The binder covers a surface where several of the target's strands meet the loops beside them and the edge of a helix, a mixture of exposed aromatic rings, prolines and charged side chains. The target is the sulfur carrier subunit of molybdopterin synthase from an Alphaproteobacteria bacterium, and the binder is a nanobody of 126 residues. All structures here are computed, so read every effect on binding as a prediction rather than a measurement.

Target sequence: MNIHYFAWMREQIGKSVETESPPAHIDNIDDLLDWLTNLSPAHAEALADRTIIGVAVNKEFVEPGAKLEDGDEVALFPPITGG

Starting nanobody: QVQLVESGGGLVQAGGSLRLSCAASGRTSSIKAIGWFRQAPGKEREIVGAILFSPDRPYYADSVRGRVTISRDYAQNTVYLQMNSLKPEDTAVYYCAALLEIDYDADDFAAGFAYWGQGTQVTVSS

Predicted starting complex, target first:
Amino acid sequence: MNIHYFAWMREQIGKSVETESPPAHIDNIDDLLDWLTNLSPAHAEALADRTIIGVAVNKEFVEPGAKLEDGDEVALFPPITGG
Amino acid sequence: QVQLVESGGGLVQAGGSLRLSCAASGRTSSIKAIGWFRQAPGKEREIVGAILFSPDRPYYADSVRGRVTISRDYAQNTVYLQMNSLKPEDTAVYYCAALLEIDYDADDFAAGFAYWGQGTQVTVSS
């Protein structure tokens, strides 16, 4: 799957997009965010407060519990950028 | 094409409350999010909060967190900004704006707010 980052998240992680193949049991947004958090200190810092992060899958907004499929295009973005 | 009209602004004493409305018309089924913005005299326009649709999920700026609530009336295609415990610093013109497309190639999510209302004045007296 591809993970797209926006705004200050791009700068903190150092990438605008990354391609990842999480373990098969990672099948929802919450588990994906936990897994991404453990990739590096930069990921952990960028994803520390999920209440300020919006999530889209295949260009539609979703809840953190939404199901994921292989090949999904995931976007992580701060809807409020003044933070 | 989408049209937005704000209403509910006015003069209120500090500590008071107001509810602003953002009525949407046109291709409203294409709207993915509504944002609330404000611009005080001599300041740059700033985001107050936003509500992402389907499912509805609100986000708030730190400057107003705990004092505002964004909600939606599906039948009237209207988004509300409930503001409580108002301060003179909240004095501004308030705008709503609509986001219709999520562009994964854009630098910033907020840049996608492309349709704007004309604004409603909120004045908070001390």

Numbering is sequential along each chain and follows no antibody scheme. At the start, the binder's CDR3 stretches from target A7 and R10, across H4, E73 and A75, to F61, F77 and P79. CDR2 also reaches target F61 and P79, while binder K32 in CDR1 pairs with target E60. Each step makes one or more replacements in the running best and is compared with it.

Step 1. Explain how G112→M, in CDR3, changes binding to the target.

Prediction: It boosts binding. Glycine has no side chain and makes no lasting contact, whereas methionine reaches the ring of target F6. Binder L99 also comes to rest on target F61, although binder L52 and Y59 leave target F77 and T51, respectively. Covering an aromatic ring with a flexible, nonpolar side chain plausibly explains the gain. M112 is carried forward.

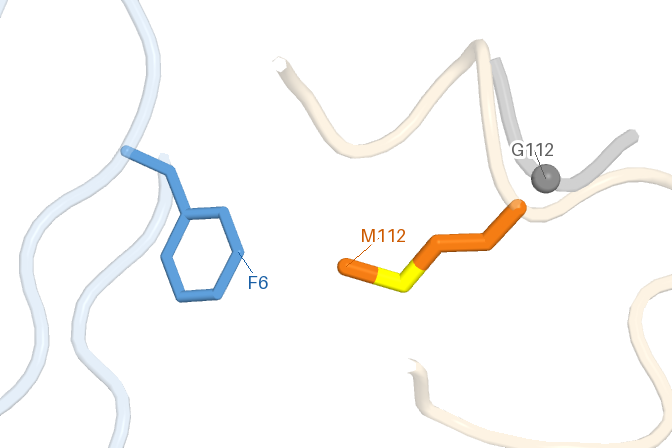
G112→M beside target F6, with the old side chain in gray, the new one in orange and target residues in blue. Here and below, any dashes link polar atoms that lie close in one sampled model; the text follows the consensus of the predictions, so the two can differ.

Step 2. Should a variant combining Y59→R in CDR2 with L99→M, Y104→W and F109→Y in CDR3 bind worse than the running best?

Prediction: Yes, far worse. Binder R59 keeps target I80 but gives up the tyrosine's contacts with I52, I53 and P79. M99 still meets target F61. W104 loses target F6 and the hydrogen bonds to the backbone of K59 and E73, while gaining a backbone bond to R10. Y109 leaves target F61 and P79 for F6, I80 and the backbone of P78. Disturbed nonpolar packing is a likely cause, but this step cannot assign blame to any one replacement. None is kept.

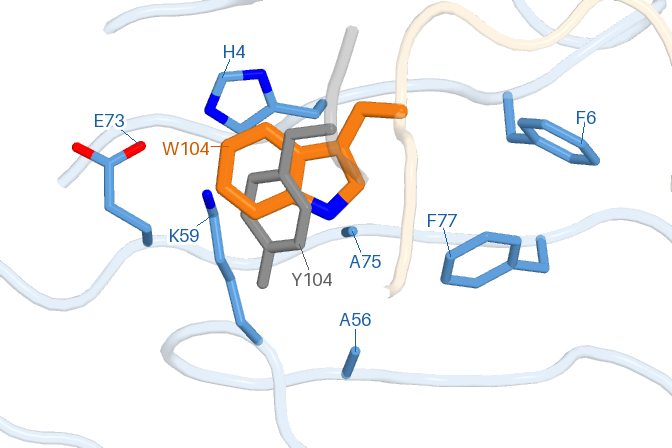
Y104→W among target H4, F6, K59, E73 and A75.

Step 3. Is the joint effect on affinity of P55→I in CDR2 and I102→V, D107→Y and A114→K in CDR3 positive, negative, or null?

Prediction: Positive. Binder I55 lies against target V62 and E63, as proline did. The smaller V102 keeps target K59 and F61 but releases E60. Y107 retains the backbone hydrogen bond with target A7 and adds packing there, while losing the aspartate's bond to the R10 backbone. Position 114 stays clear of the target. Elsewhere, binder S54 gains a hydrogen bond to the backbone of target F61, and binder Y59 parts from target I52 and I53. The credit belongs to the set, and all four are carried forward.

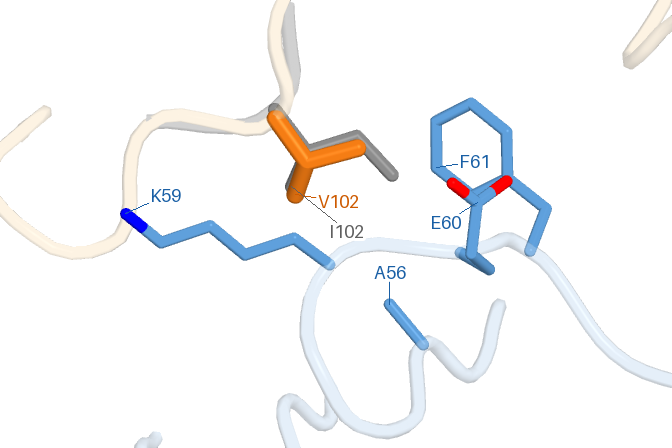
I102→V near target A56, K59, E60 and F61.

Step 4. Briefly, how does Y104→L in CDR3 change binding?

Prediction: It erodes binding. The tyrosine lies across target H4, F6, K59, E73 and A75 and hydrogen-bonds to the backbone of K59 and E73. Leucine preserves most of that packing but loses A75 and the hydrogen bonds. A new salt bridge between binder R57 and target E63 evidently does not compensate. The site seems to suit tyrosine's long, flat shape and polar tip, and Y104 stays.

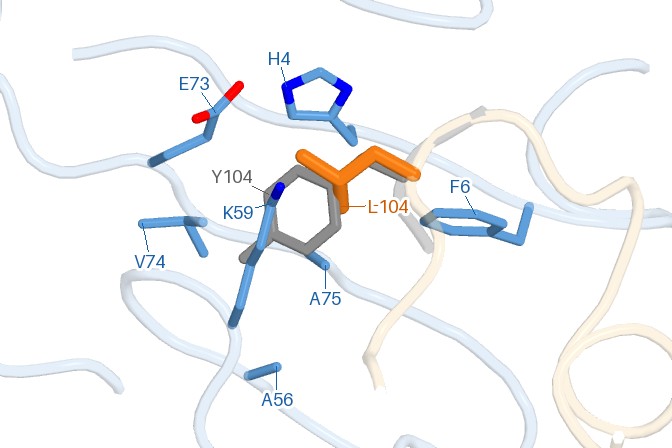
Y104→L among target H4, F6, K59, E73 and A75.

Step 5. Should the variant with F109→Y alone, in CDR3, bind worse than the running best?

Prediction: Yes, much worse. Phenylalanine sits among target F61, F77 and P79. With a hydroxyl added, the ring keeps F77 but trades F61 and P79 for I80. Binder K32 also loses target F61, and binder Y59 loses target P79. This nonpolar cluster probably accommodates the hydroxyl poorly, forcing the ring to shift. The same replacement may account for much of the loss in step 2. F109 is retained.

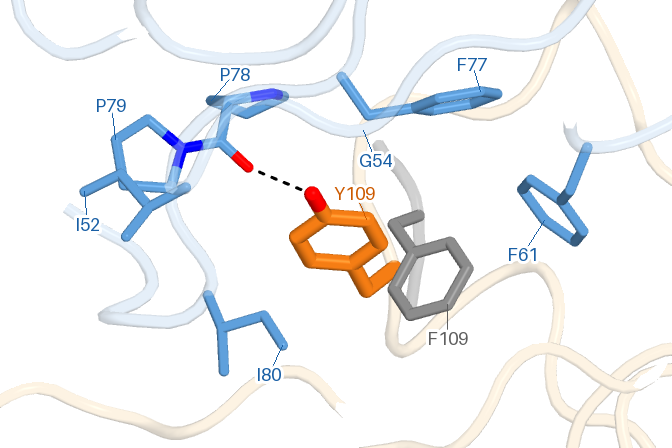
F109→Y with target F61, F77, P78, P79 and I80.

Step 6. Is the effect of P58→T, in CDR2, on affinity positive, negative, or null?

Prediction: Positive. Neither proline nor threonine makes a persistent contact with the target, so the contacts do not explain the gain. Removing proline's backbone constraint might help the loop place its neighbors, but that is conjecture. T58 joins the running best.

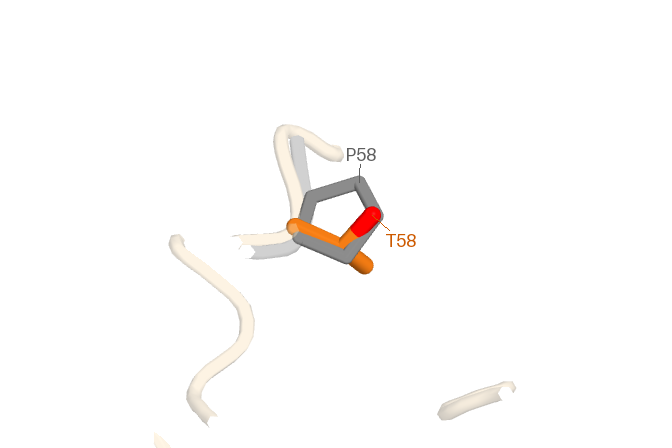
P58→T, with no target residue close enough to be drawn.

Step 7. What does L52→F, in CDR2, do to binding?

Prediction: It erodes binding severely. Both side chains touch target F61, and nothing else changes in the contacts to account for the loss. Several binder residues already crowd around that ring, so a larger, more rigid neighbor may fit badly. L52 stays.

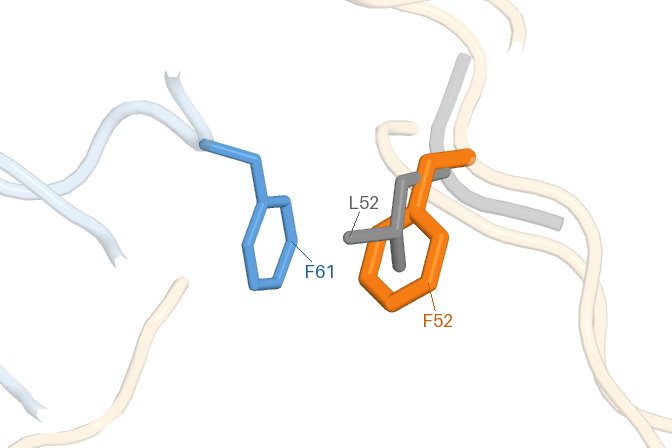
L52→F beside target F61.

Step 8. Would you expect the Y59→V variant, altered in CDR2, to bind worse than the running best?

Prediction: Yes, far worse. Binder Y59 covers target P79 and I80, but the short valine reaches only I80, and binder K32 slips off target F61. Aromatic rings stack well on proline, so losing that pairing is a reasonable explanation. Arginine at this position also missed P79 in step 2. The tyrosine is kept.

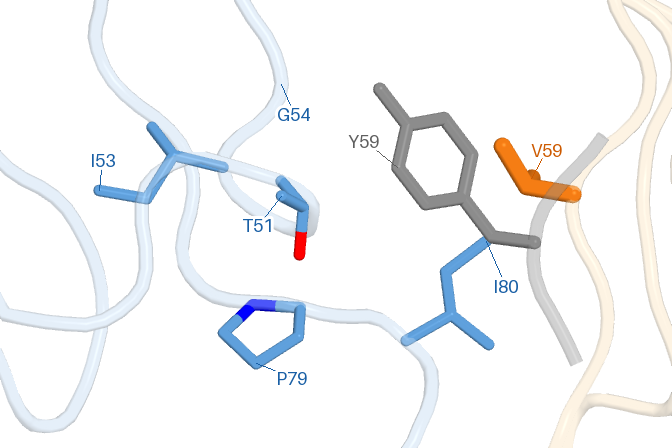
Y59→V near target G54, P79 and I80.

Step 9. Is the effect of Y107→Q, in CDR3, on affinity positive, negative, or null?

Prediction: About null. Glutamine gives up the tyrosine's packing against target A7 but keeps the hydrogen bond with it, which joins backbone to backbone and needs no particular side chain. The ring's contact appears to be worth little. The running best keeps Y107.

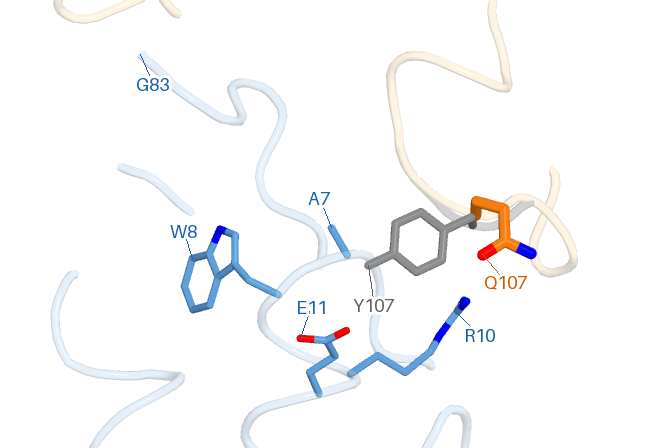
Y107→Q near target A7, W8, R10 and E11.

Step 10. How does V102→K in CDR3 change binding?

Prediction: It erodes binding sharply. Valine nestles against target K59 and F61. With lysine, the model finds no reliable placement for the binder, so new contacts cannot be described. A long, positive side chain between an aromatic ring and another lysine is plausibly hard to accommodate. V102 stays.

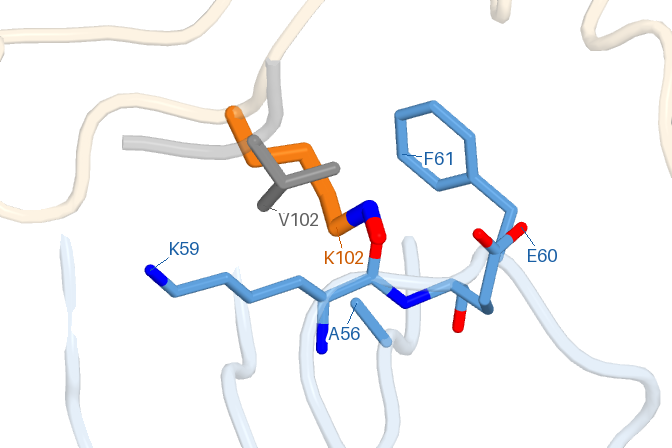
V102→K with target A56, K59, E60 and F61.

Step 11. Should the Y107→M variant bind worse than the running best?

Prediction: No, about the same. Like glutamine, methionine retains the backbone bond with target A7 without packing against it. Binder Y104 picks up target V74, to no evident benefit. Polar and nonpolar side chains seem equally acceptable at position 107, and the running best is unchanged.

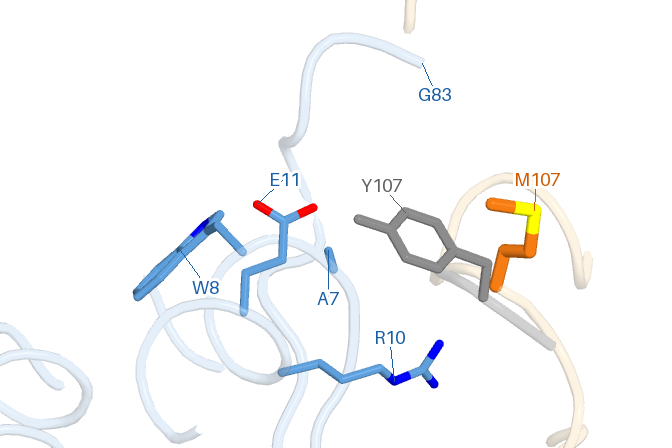
Y107→M near target A7, W8, R10 and E11.

Step 12. Is the combined effect on affinity of K32→E in CDR1 and L99→I, A106→G and Y107→F in CDR3 positive, negative, or null?

Prediction: Negative. The CDR3 replacements preserve their contacts: I99 with target F61, G106 with R10, and F107 with A7. Binder E32 still touches target F61, but the salt bridge to target E60 is gone, and like charges now lie near each other. That makes the charge reversal the leading suspect, although it is not isolated here. The set is discarded.

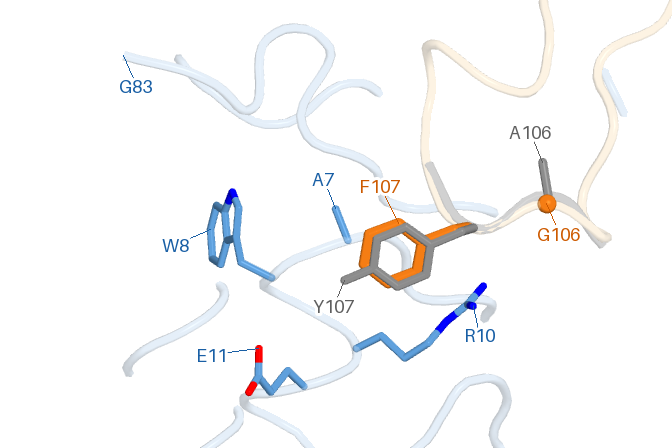
Y107→F and A106→G near target A7, W8, R10 and E11.

Step 13. How does V102→L, in CDR3, change binding?

Prediction: It leaves binding about as is. Leucine meets target K59 and F61 just as valine does, suggesting room for a slightly larger nonpolar side chain. Binder Y104 loses its hydrogen bonds to the backbone of target K59 and E73 at no clear cost, so those bonds may not be the whole explanation for step 4. V102 remains.

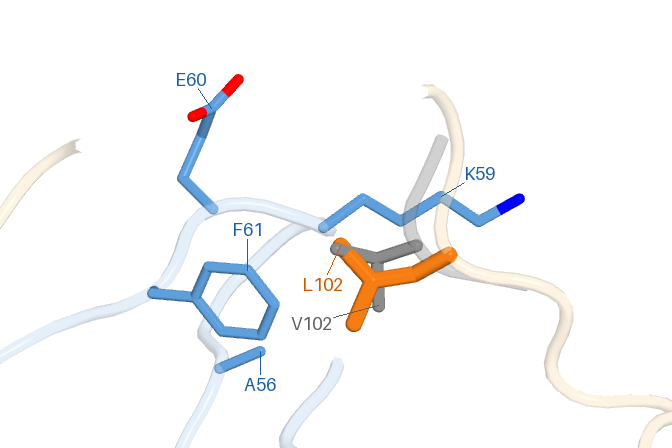
V102→L near target A56, K59, E60 and F61.

Step 14. Should the variant with K32→I, in CDR1, bind worse than the running best?

Prediction: Yes, worse. Isoleucine maintains the contact with target F61 but cannot form a salt bridge with target E60. With only one residue replaced, this supports the suspicion from step 12: lysine probably serves twice, offering its hydrocarbon stem to the ring and its charge to the carboxylate. K32 is kept.

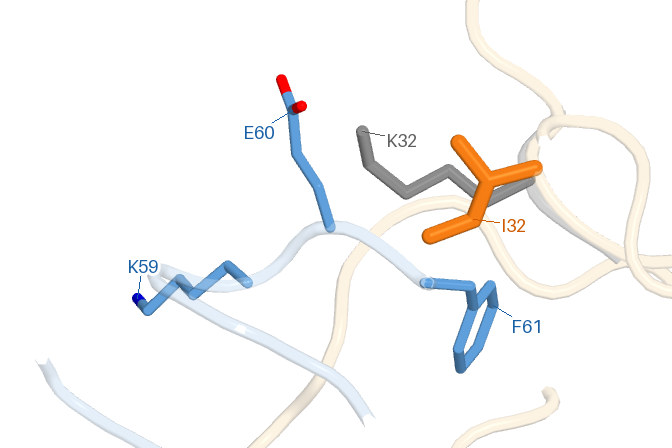
K32→I beside target K59, E60 and F61.

Step 15. Is the effect of Y107→L on affinity positive, negative, or null?

Prediction: Essentially null. Leucine only grazes target F6, A7 and R10, and both the packing and the backbone bond with A7 drop away. Even that bond therefore looks dispensable. Y107 stays.

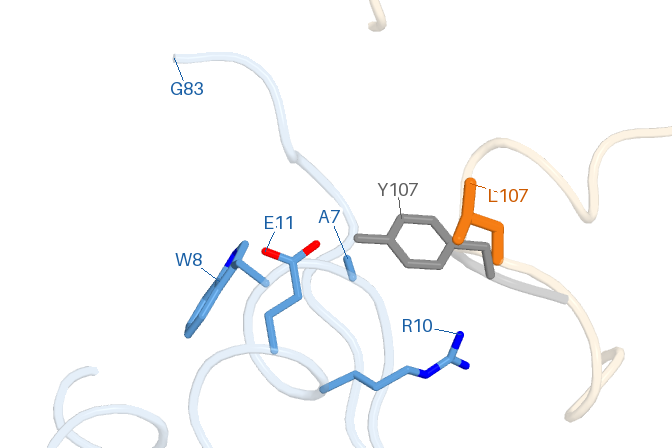
Y107→L near target A7, W8, R10 and E11.

Step 16. Explain briefly how Y107→R changes binding.

Prediction: It leaves binding much as it is. Arginine keeps the backbone bond with target A7 and loses the packing. Its charge finds no salt bridge, although target E11 is nearby. The indifference of this position suggests that the side chain at 107 did little for the gain in step 3. The running best is unchanged.

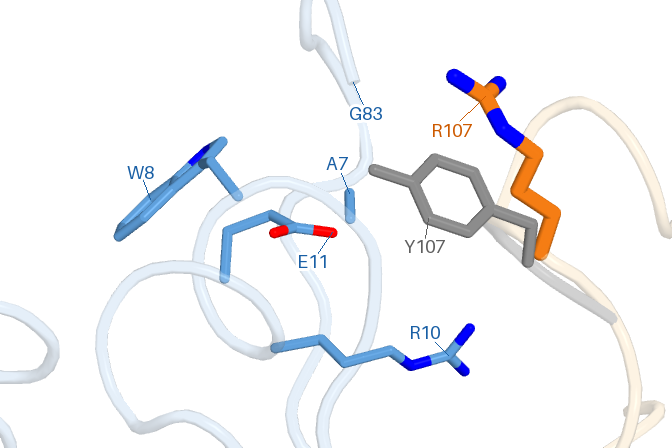
Y107→R near target A7, W8, R10 and E11.

The best design overall is the one from step 6, carrying P55→I, P58→T, I102→V, D107→Y, G112→M and A114→K. It is predicted to bind far better than the starting nanobody, and its interface is modeled with confidence.

Final nanobody: QVQLVESGGGLVQAGGSLRLSCAASGRTSSIKAIGWFRQAPGKEREIVGAILFSIDRTYYADSVRGRVTISRDYAQNTVYLQMNSLKPEDTAVYYCAALLEVDYDAYDFAAMFKYWGQGTQVTVSS

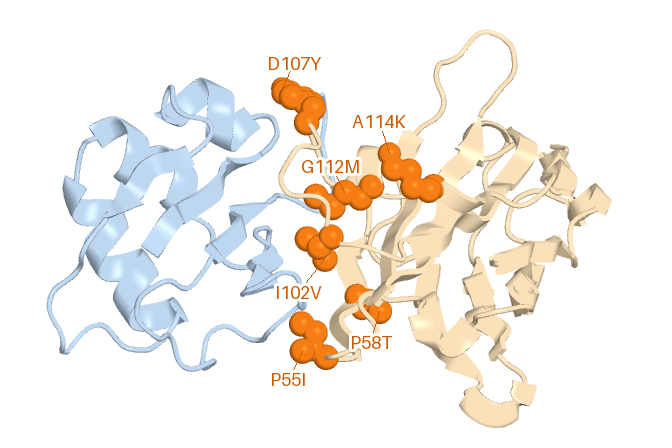
The final complex, with the target in pale blue, the binder in pale orange and the side chains that differ from the start as orange spheres.

Against this target, the predictions favor closely fitted nonpolar cover for F61, F77, P79 and I80. On the binder, that means phenylalanine at 109, tyrosine at 59, leucine at 52 and a modest aliphatic side chain, valine or leucine, at 102. They also favor tyrosine at 104 to span the strands bearing target H4, E73 and A75, methionine at 112 to reach target F6, and lysine at 32 to pair with target E60. Threonine is preferred to proline at binder position 58 for reasons the contacts do not reveal, while position 107 accepts aromatic, aliphatic, polar and positive side chains alike. The predictions argue against adding a hydroxyl at 109, a ring at 52 or a positive charge at 102, against exchanging the tyrosine at 59 or 104 for a smaller aliphatic residue, and against removing the positive charge at 32.